Designing a minibinder against the VapC ribonuclease aq_1901

A phenylalanine sits on a helix of our target, its ring flanked by a tyrosine and a histidine. That aromatic patch is the landmark of our site on aq_1901, a VapC ribonuclease from Aquifex aeolicus. Every structure here is a model, and every verdict on binding is a prediction from the modelled interface, not a measurement.

The target sequence: MKLLDTTVLLDFLSGEEEKVETIEQFFEELSQKGEKLFVPEEVIIELVYFLEHGYKWEREDIYEVVETILNDELFNVELKPFIREAIKLYSKRQGTFLDCLKSVKAKKMGIKEVVSFGRRFKKLGFKTVNPYEES

The 79-residue starting binder: MMSRKALEKELKKLRKQLRKLKREQSNEVFEFMDLLYENPDNPEKYEKIAEEMEATGEYYQPMIKAVEKAIEKVEKELE

Here is the predicted structure of the unmutated complex.
């Protein structure tokens, strides 16, 4: 098993034809061997960020691509159920992908309150606790 | 009205242009990734790099979409 870096995924999804073809061939060779690629959650976080801000992809297109990665047997994606739920919230514009992922993790633990200086988590259903506000 | 051979030549030209634009954009994005990770101590630099990355996306995306649309038109005429 090999670690998959974000730059390879970015070129696979948005690169020029020759680079895409090279990467496809490499992925096909791995699949034929039964070898998998490890995809840490950090790689998915980076992928979403650079697709949106570097390549100007719409969130719906980013959602579809991440879902495709999650469903492909070549990719051993870390924390797959959390990422699947988080990308759905992200596509509904509930927050950045990172905030959506934090929210999904916290909700899985039954956490309902967030200690934060911002108000970003209110849309994600948390009660915000601001340390600077007096009780 | 363009002949089939003229359309095929134009399509080849457009595909070459698309490859060049996409290669340039990818190179810029990877450069911004490197710069973002190499400058952890300077928040003003982060903000400026992020602004430049957004501007690069705004520069390339309309050109790429225009070439893609032109390719689509030529492909439909070749059907």
């Amino acid at each position: 098993m090999k670690l998959l870096d974000t730059t390879v995924l970015l070129d696979f999804l948005s690169g020029e034809e020759e680079k895409v073809e090279t990467i496809e061939q490499f992925f096909e060779e791995l699949s034929q061997k039964g070898e998998k690629l490890f995809v840490p959650e950090e790689v998915i976080i980076e992928l979403v960020y650079f697709l949106e801000h570097g390549y100007k992809w719409e969130r719906e297109d980013i959602y579809e691509v991440v879902e495709t990665i999650l469903n492909d047997e070549l990719f051993n994606v870390e924390l797959k159920p959390f990422i699947r739920e988080a990308i759905k919230l992200y596509s509904k514009r509930q927050g950045t992908f990172l905030d959506c992922l934090k929210s999904v993790k916290a909700k899985k633990m039954g956490i309902k309150e967030v200690v934060s200086f911002g108000r970003r988590f209110k849309k994600l259903g948390f009660k915000t606790v601001n340390p600077y506000e007096e009780s | 009205m363009m002949s089939r051979k003229a359309l095929e030549k134009e399509l080849k030209k457009l595909r070459k242009q698309l490859r060049k634009l996409k290669r340039e954009q990818s190179n810029e994005v990877f450069e911004f990734m490197d710069l973002l990770y190499e400058n952890p101590d300077n928040p003003e630099k982060y903000e400026k790099i992020a602004e430049e990355m957004e501007a690069t996306g705004e520069y390339y995306q309309p050109m790429i979409k225009a070439v893609e649309k032109a390719i689509e038109k030529v492909e439909k005429e070749l059907e």

The phenylalanine is target F50. The binder's first helix lays V29, M33 and L36 against it, sets F30 on target T7, L10 and D11, and reaches target E16 with R19, K22 and R23. The second helix puts M53 on the aromatic patch and runs past target G54, Y55 and K56. Each trial alters the best binder so far, which we call the working design, and is compared with it.

Trial 1. A50S, on the binder's second helix, leaves predicted affinity about the same. Alanine only grazes target Y49, and so does serine. The added hydroxyl seems to sit on too short a side chain to engage the ring, and we keep alanine.

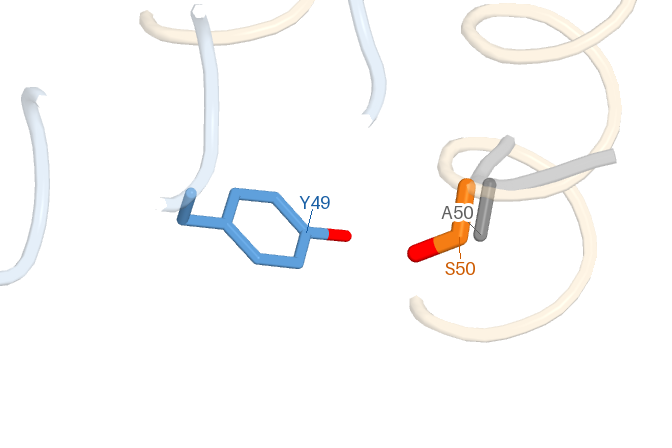
A50S beside target Y49; in the close-ups, the old side chain is gray, the new one orange and the target's residues blue. Throughout, dashed lines are the polar contacts of just the one model drawn; only those that persist from model to model count as bonds in the text.

Trial 2. Y37H, on the first helix, is predicted to improve binding. Tyrosine hydrogen-bonds to target E46, and histidine does too, so the contacts alone don't explain the gain. The smaller ring may present its donor to the carboxylate more comfortably. H37 joins the working design.

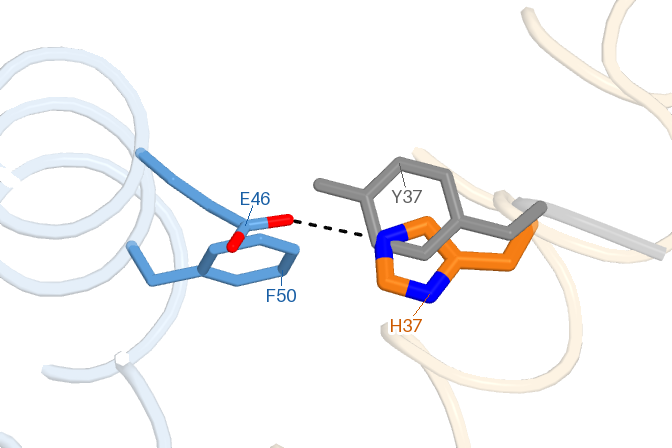
Y37H with target E46 and F50.

Trial 3. With Q25H, the modelled interaction gets weaker. Glutamine, on the first helix, rests against target Y55. Histidine keeps that contact and adds a hydrogen bond to the backbone of target G54, which looks good on paper. Perhaps a rigid ring fits this spot less easily than a flexible amide. Q25 stays.

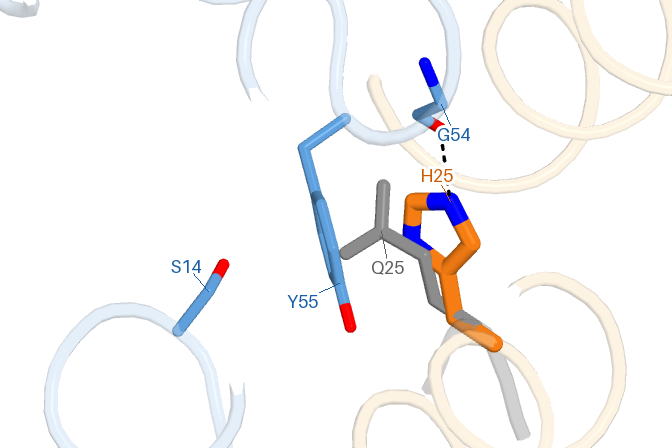
Q25H with target S14, G54 and Y55.

Trial 4. E58Q makes no real difference to predicted binding. The glutamate on the second helix just brushes target K56, while glutamine lies against it more fully but gives up the complementary charge. The two effects may cancel, or both may be small. We keep E58.

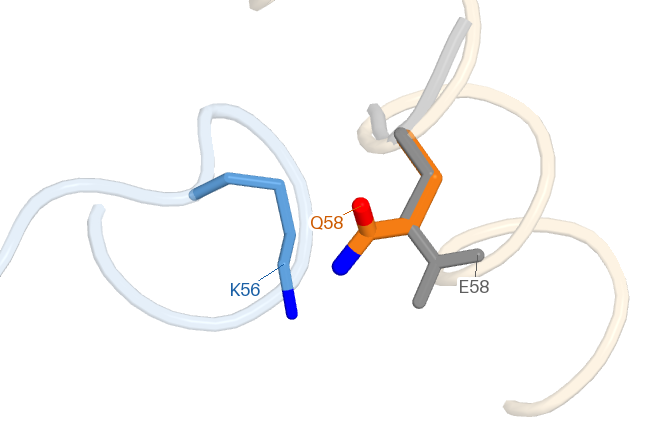
E58Q beside target K56.

Trial 5. We try A50H, and predicted affinity is higher. Where alanine hardly reaches target Y49, histidine hydrogen-bonds to it and packs against both Y49 and target H53. Nearby, binder E54 and E58 settle against target K56, with E58 forming a salt bridge. Since serine changed nothing here, the likely lesson is that a polar group needs enough reach, and a ring brings packing surface too. H50 is carried forward.

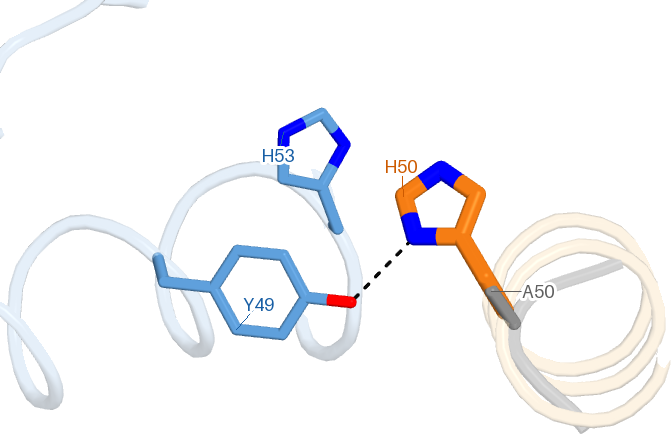
A50H with target Y49 and H53.

Trial 6. S26K, on the first helix, leaves the modelled interaction essentially unchanged. Serine hydrogen-bonds to target Y55; lysine instead lies along target D11 and forms a salt bridge with it. Meanwhile binder K22 loses touch with target G15, and binder F30 with D11. It looks like an even trade, and serine stays.

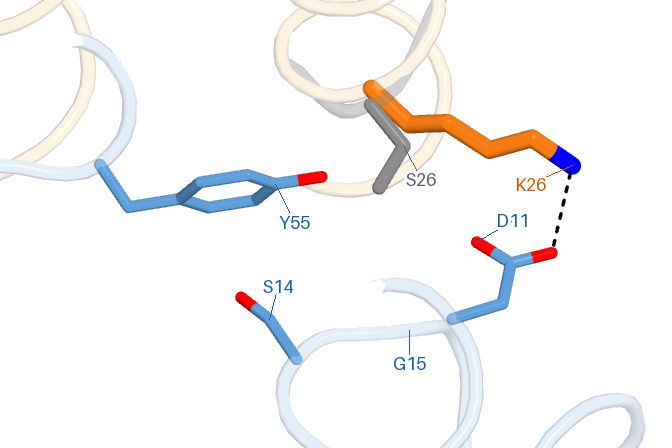
S26K with target D11, S14, G15 and Y55.

Trial 7. E54D is predicted to impair binding. This glutamate on the second helix hydrogen-bonds to target H53, packs against H53 and target K56, and pairs with the lysine's charge. Aspartate, one methylene shorter, retains only the salt bridge. Charge alone apparently cannot replace the reach to H53, so we keep E54.

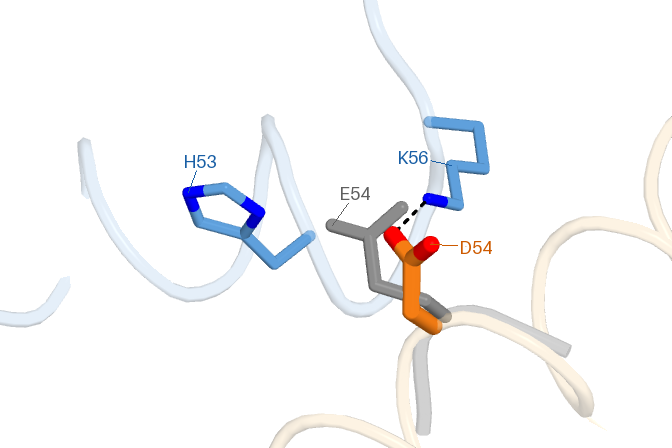
E54D with target H53 and K56.

Trial 8. For K22M + V29A + E54L, predicted affinity is far lower. The variant cannot be placed reliably on the target, so we can only ask what was at stake. Binder K22 lay against target G15 and E16, V29 covered target F50, G54 and Y55, and E54 held target H53 and K56. Two charges and part of the hydrophobic contact go at once, and we can't apportion the blame. None is kept.

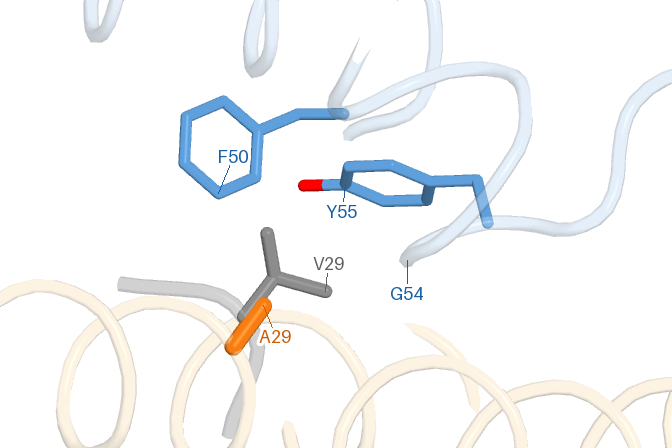
V29A, laid onto the earlier design's pose, with target F50, G54 and Y55.

Trial 9. Q25E + S26L + H50Q makes the modelled interaction much weaker. No trustworthy pose emerges. In the working design, Q25 and S26 both meet target Y55, and H50 engages target Y49 and H53. Burying a charge, losing the serine's hydrogen bond or removing the histidine ring could each be responsible. We discard all three.

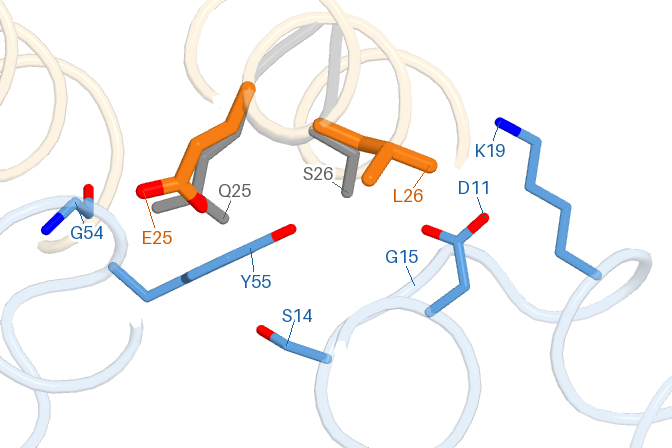
S26L and Q25E, laid onto the earlier design's pose, with target D11, S14, G15, K19, G54 and Y55.

Trial 10. G57T, on the second helix, is predicted to impair binding severely. Glycine only skims target G54 and K56. Threonine hydrogen-bonds to the backbone of target H53 and G54 and presses on target G54, Y55 and K56, but binder E54 and E58 lose their packing against that lysine. A branched side chain so near the target's backbone probably wedges its neighbours away. More contacts need not mean a better fit, and glycine stays.

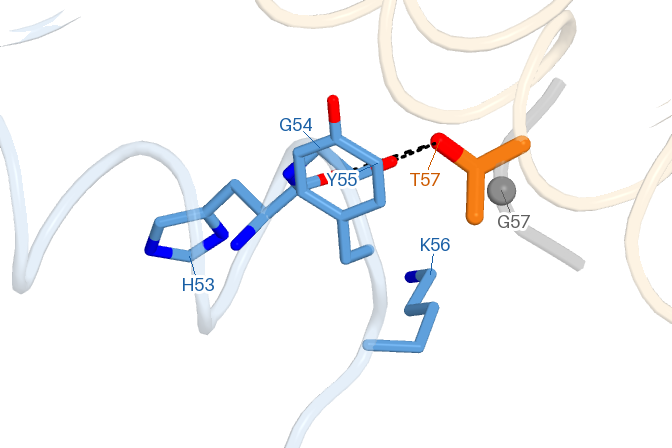
G57T with target H53, G54, Y55 and K56.

Trial 11. With S26R + Q61S + E75R, the modelled interaction gets stronger. Arginine at binder position 26 exchanges the hydrogen bond to target Y55 for a salt bridge with target D11, though it comes near the like charge of target K19. On the second helix, S61 preserves glutamine's contact with target K56 and adds a hydrogen bond to the Y55 backbone. Binder position 75 has no lasting target contact either way. Packing lapses between binder K22 and target G15, and between binder E54 and K56. The new polar bonds plausibly outweigh this, but no substitution is isolated, and all three go forward.

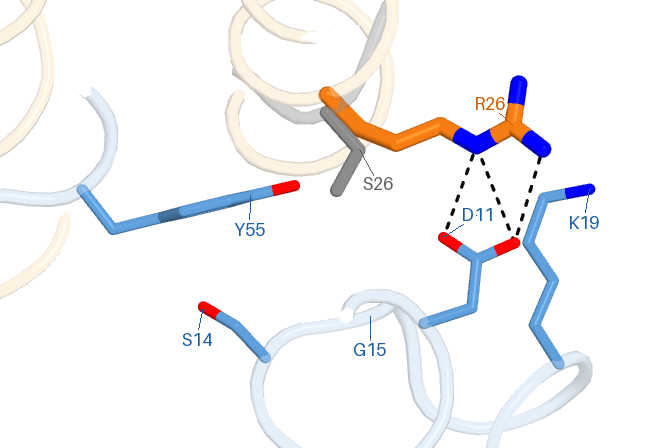
S26R with target D11, S14, G15, K19 and Y55.

Trial 12. After A6E + K9V + E31G, predicted affinity is about where it was. All three positions are on the first helix, and none makes steady contact with the target before or after, which probably explains the indifference. The working design stays as it is.

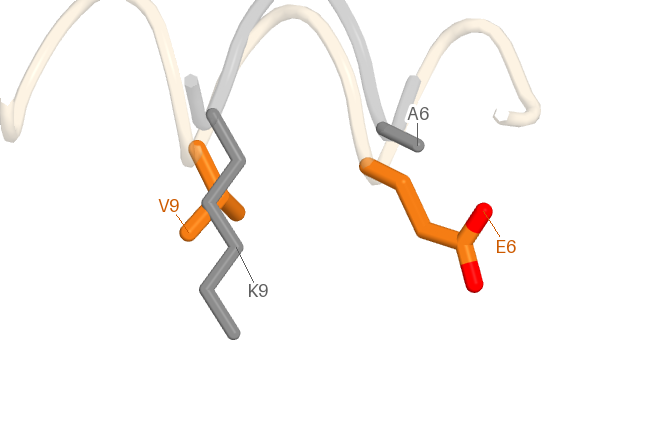
A6E and K9V, with no target residue close enough to be drawn.

Trial 13. D41G + Y46F + G57A is predicted to improve binding. Position 41, in the binder's loop, stays clear of the target. On the second helix, F46 packs against target Y49, which tyrosine only grazed, and A57 rests on target G54. Binder E54 loses its salt bridge to target K56. A methyl may fill a gap that threonine overfilled, and phenylalanine may sit closer without a hydroxyl, but the credit belongs to the set. We adopt all three.

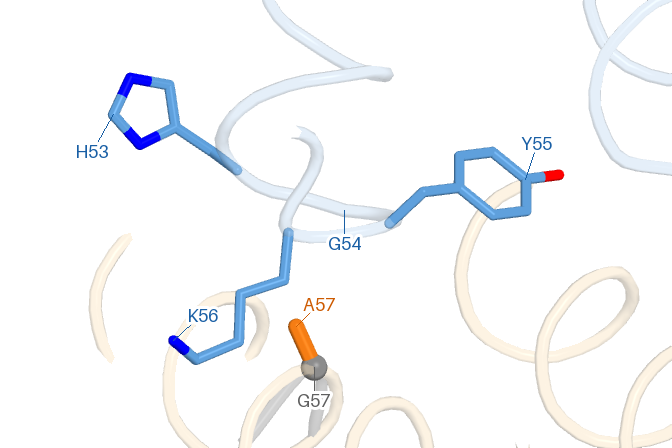
G57A with target H53, G54, Y55 and K56.

Trial 14. Q25E + F30L + E54T sends predicted affinity far lower. There is no dependable pose to inspect. Binder Q25 lay on target Y55, F30 spread across target T7, L10 and D11, and E54 hydrogen-bonded to target H53. Leucine offers less surface than phenylalanine, and threonine less reach than glutamate, but the cause is unresolved. We keep none.

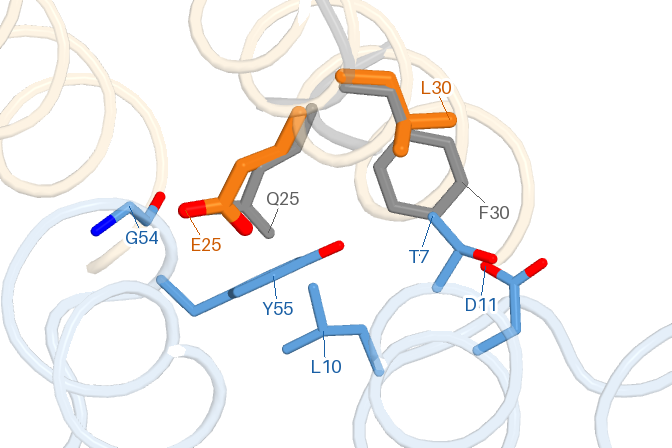
F30L and Q25E, laid onto the earlier design's pose, with target T7, L10, D11, G54 and Y55.

Trial 15. On Q25W, the modelled interaction gets far weaker. Glutamine's contact with target Y55 gives way to a complex that can't be modelled with confidence. Histidine was already a setback here, and tryptophan is larger still, so we infer that this spot has little room for a rigid ring. Q25 remains.

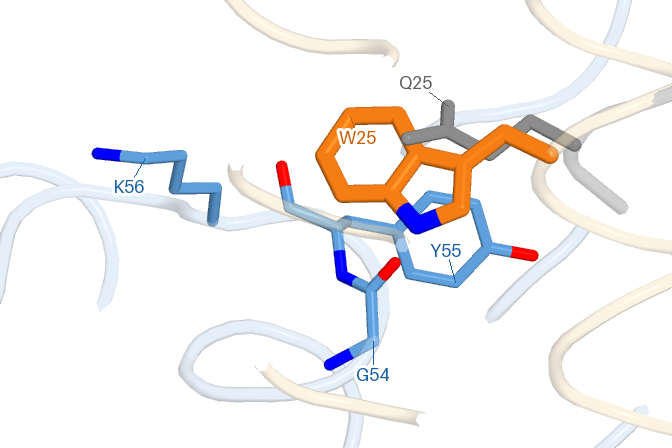
Q25W, laid onto the earlier design's pose, with target G54, Y55 and K56.

Trial 16. R26Y + V29L + S61T is predicted to impair binding greatly. The variant's placement is uncertain. Tyrosine cannot reproduce the salt bridge from binder R26 to target D11. Leucine adds bulk where binder V29 meets target F50, G54 and Y55, and threonine adds a branch where binder S61 bonds to the Y55 backbone. Crowding is a reasonable but unproven guess, and we drop the set.

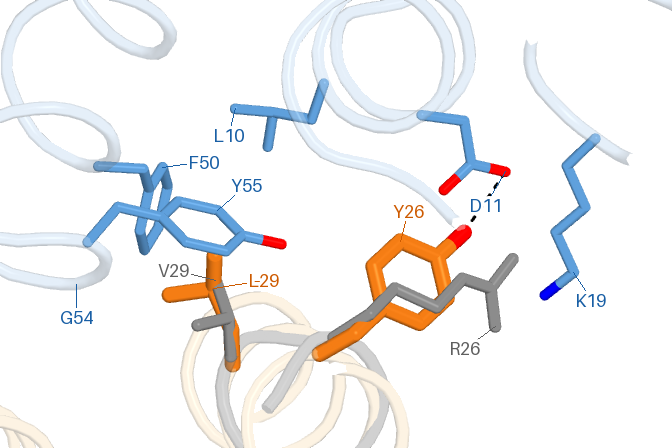
V29L and R26Y with target L10, D11, K19, F50, G54 and Y55.

Trial 17. With R26E, predicted affinity is lower. Arginine pairs with target D11 and tolerates target K19; glutamate does the reverse, pairing with K19 while lying against the like-charged D11. Binder S61 loses its hydrogen bond to the target Y55 backbone. New salt bridges from binder R23 to target E18 and binder E54 to target K56 don't compensate, nor does binder A57 touching K56. D11 appears to be the better charge to complement, although lysine showed that pairing with it guarantees no gain. R26 stays.

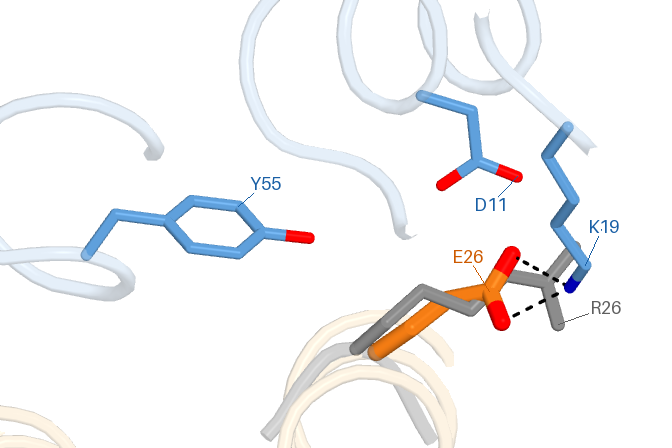
R26E with target D11, K19 and Y55.

Trial 18. A57K makes the modelled interaction much weaker. Alanine sits directly on target G54, and with lysine no convincing pose is found. A long side chain likely has nowhere to go, and its charge would lie near target K56. Taken with threonine, this suggests space for a methyl and little more. We keep A57.

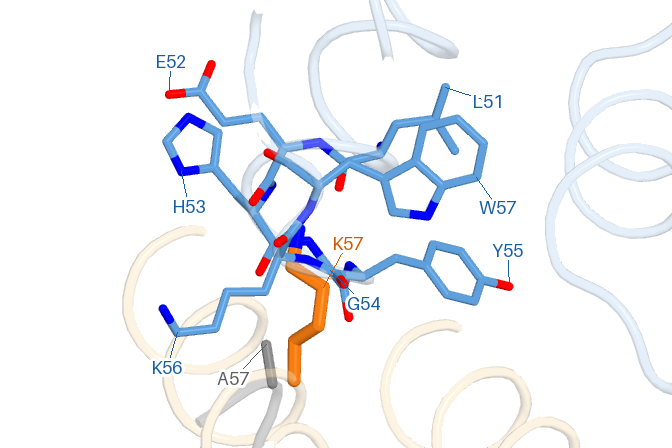
A57K, laid onto the earlier design's pose, with target L51 through W57.

Trial 19. For K22F + Q25F + R26H, predicted affinity falls steeply. The model offers no reliable arrangement of the two chains. Rings replace flexible first-helix side chains that met target E16, Y55, D11 and K19. Phenylalanine at binder position 25 fits the earlier trouble with rings, but the lost positive charges could matter too. None is adopted.

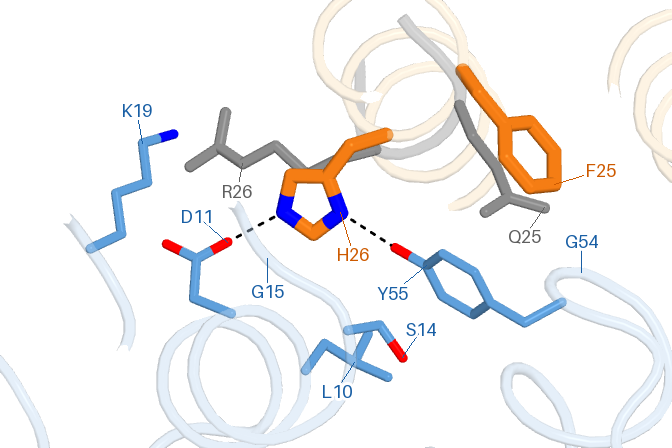
R26H and Q25F with target L10, D11, S14, G15, K19, G54 and Y55.

The best design overall is the one from trial 13, carrying S26R + Y37H + D41G + Y46F + A50H + G57A + Q61S + E75R. Its modelled interface is confident, and its predicted affinity is far higher than that of the starting binder.

The final sequence: MMSRKALEKELKKLRKQLRKLKREQRNEVFEFMDLLHENPGNPEKFEKIHEEMEATAEYYSPMIKAVEKAIEKVRKELE

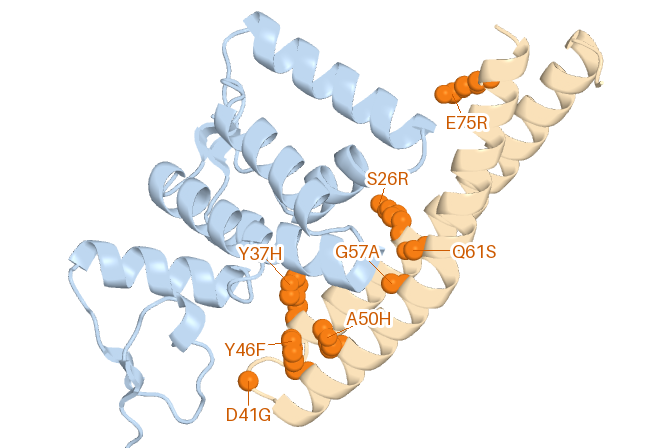
The whole final complex, with the target pale blue, the binder pale orange and side chains that differ from the start as orange spheres.

So what does this target want? The predictions favor a hydrophobic centre, with binder V29, M33, L36 and M53 around target F50, and binder F30 across target T7 and L10. These persist from the start, though none is tested alone. The clearest individual gains are histidines: at binder position 37, bonding to target E46, and at 50, reaching target Y49 and H53. Binder F46 adds packing on Y49.

Around that centre, the models favor polar side chains of suitable length: glutamine at binder position 25 against target Y55, glutamate at 54 reaching target H53, and arginine at 26 facing target D11. Binder R23 and E58 pair with target E16 and K56. Near the backbone of target G54 and Y55, small residues fit, with alanine at binder position 57 and serine at 61; like R26 and F46, they arrive only in combination.

The predictions argue against rings at binder position 25, a negative charge at 26, a shortened side chain at 54, and anything branched or long at 57. Above all, they favor leaving room around target G54, where even an extra hydrogen bond can come with weaker modelled binding.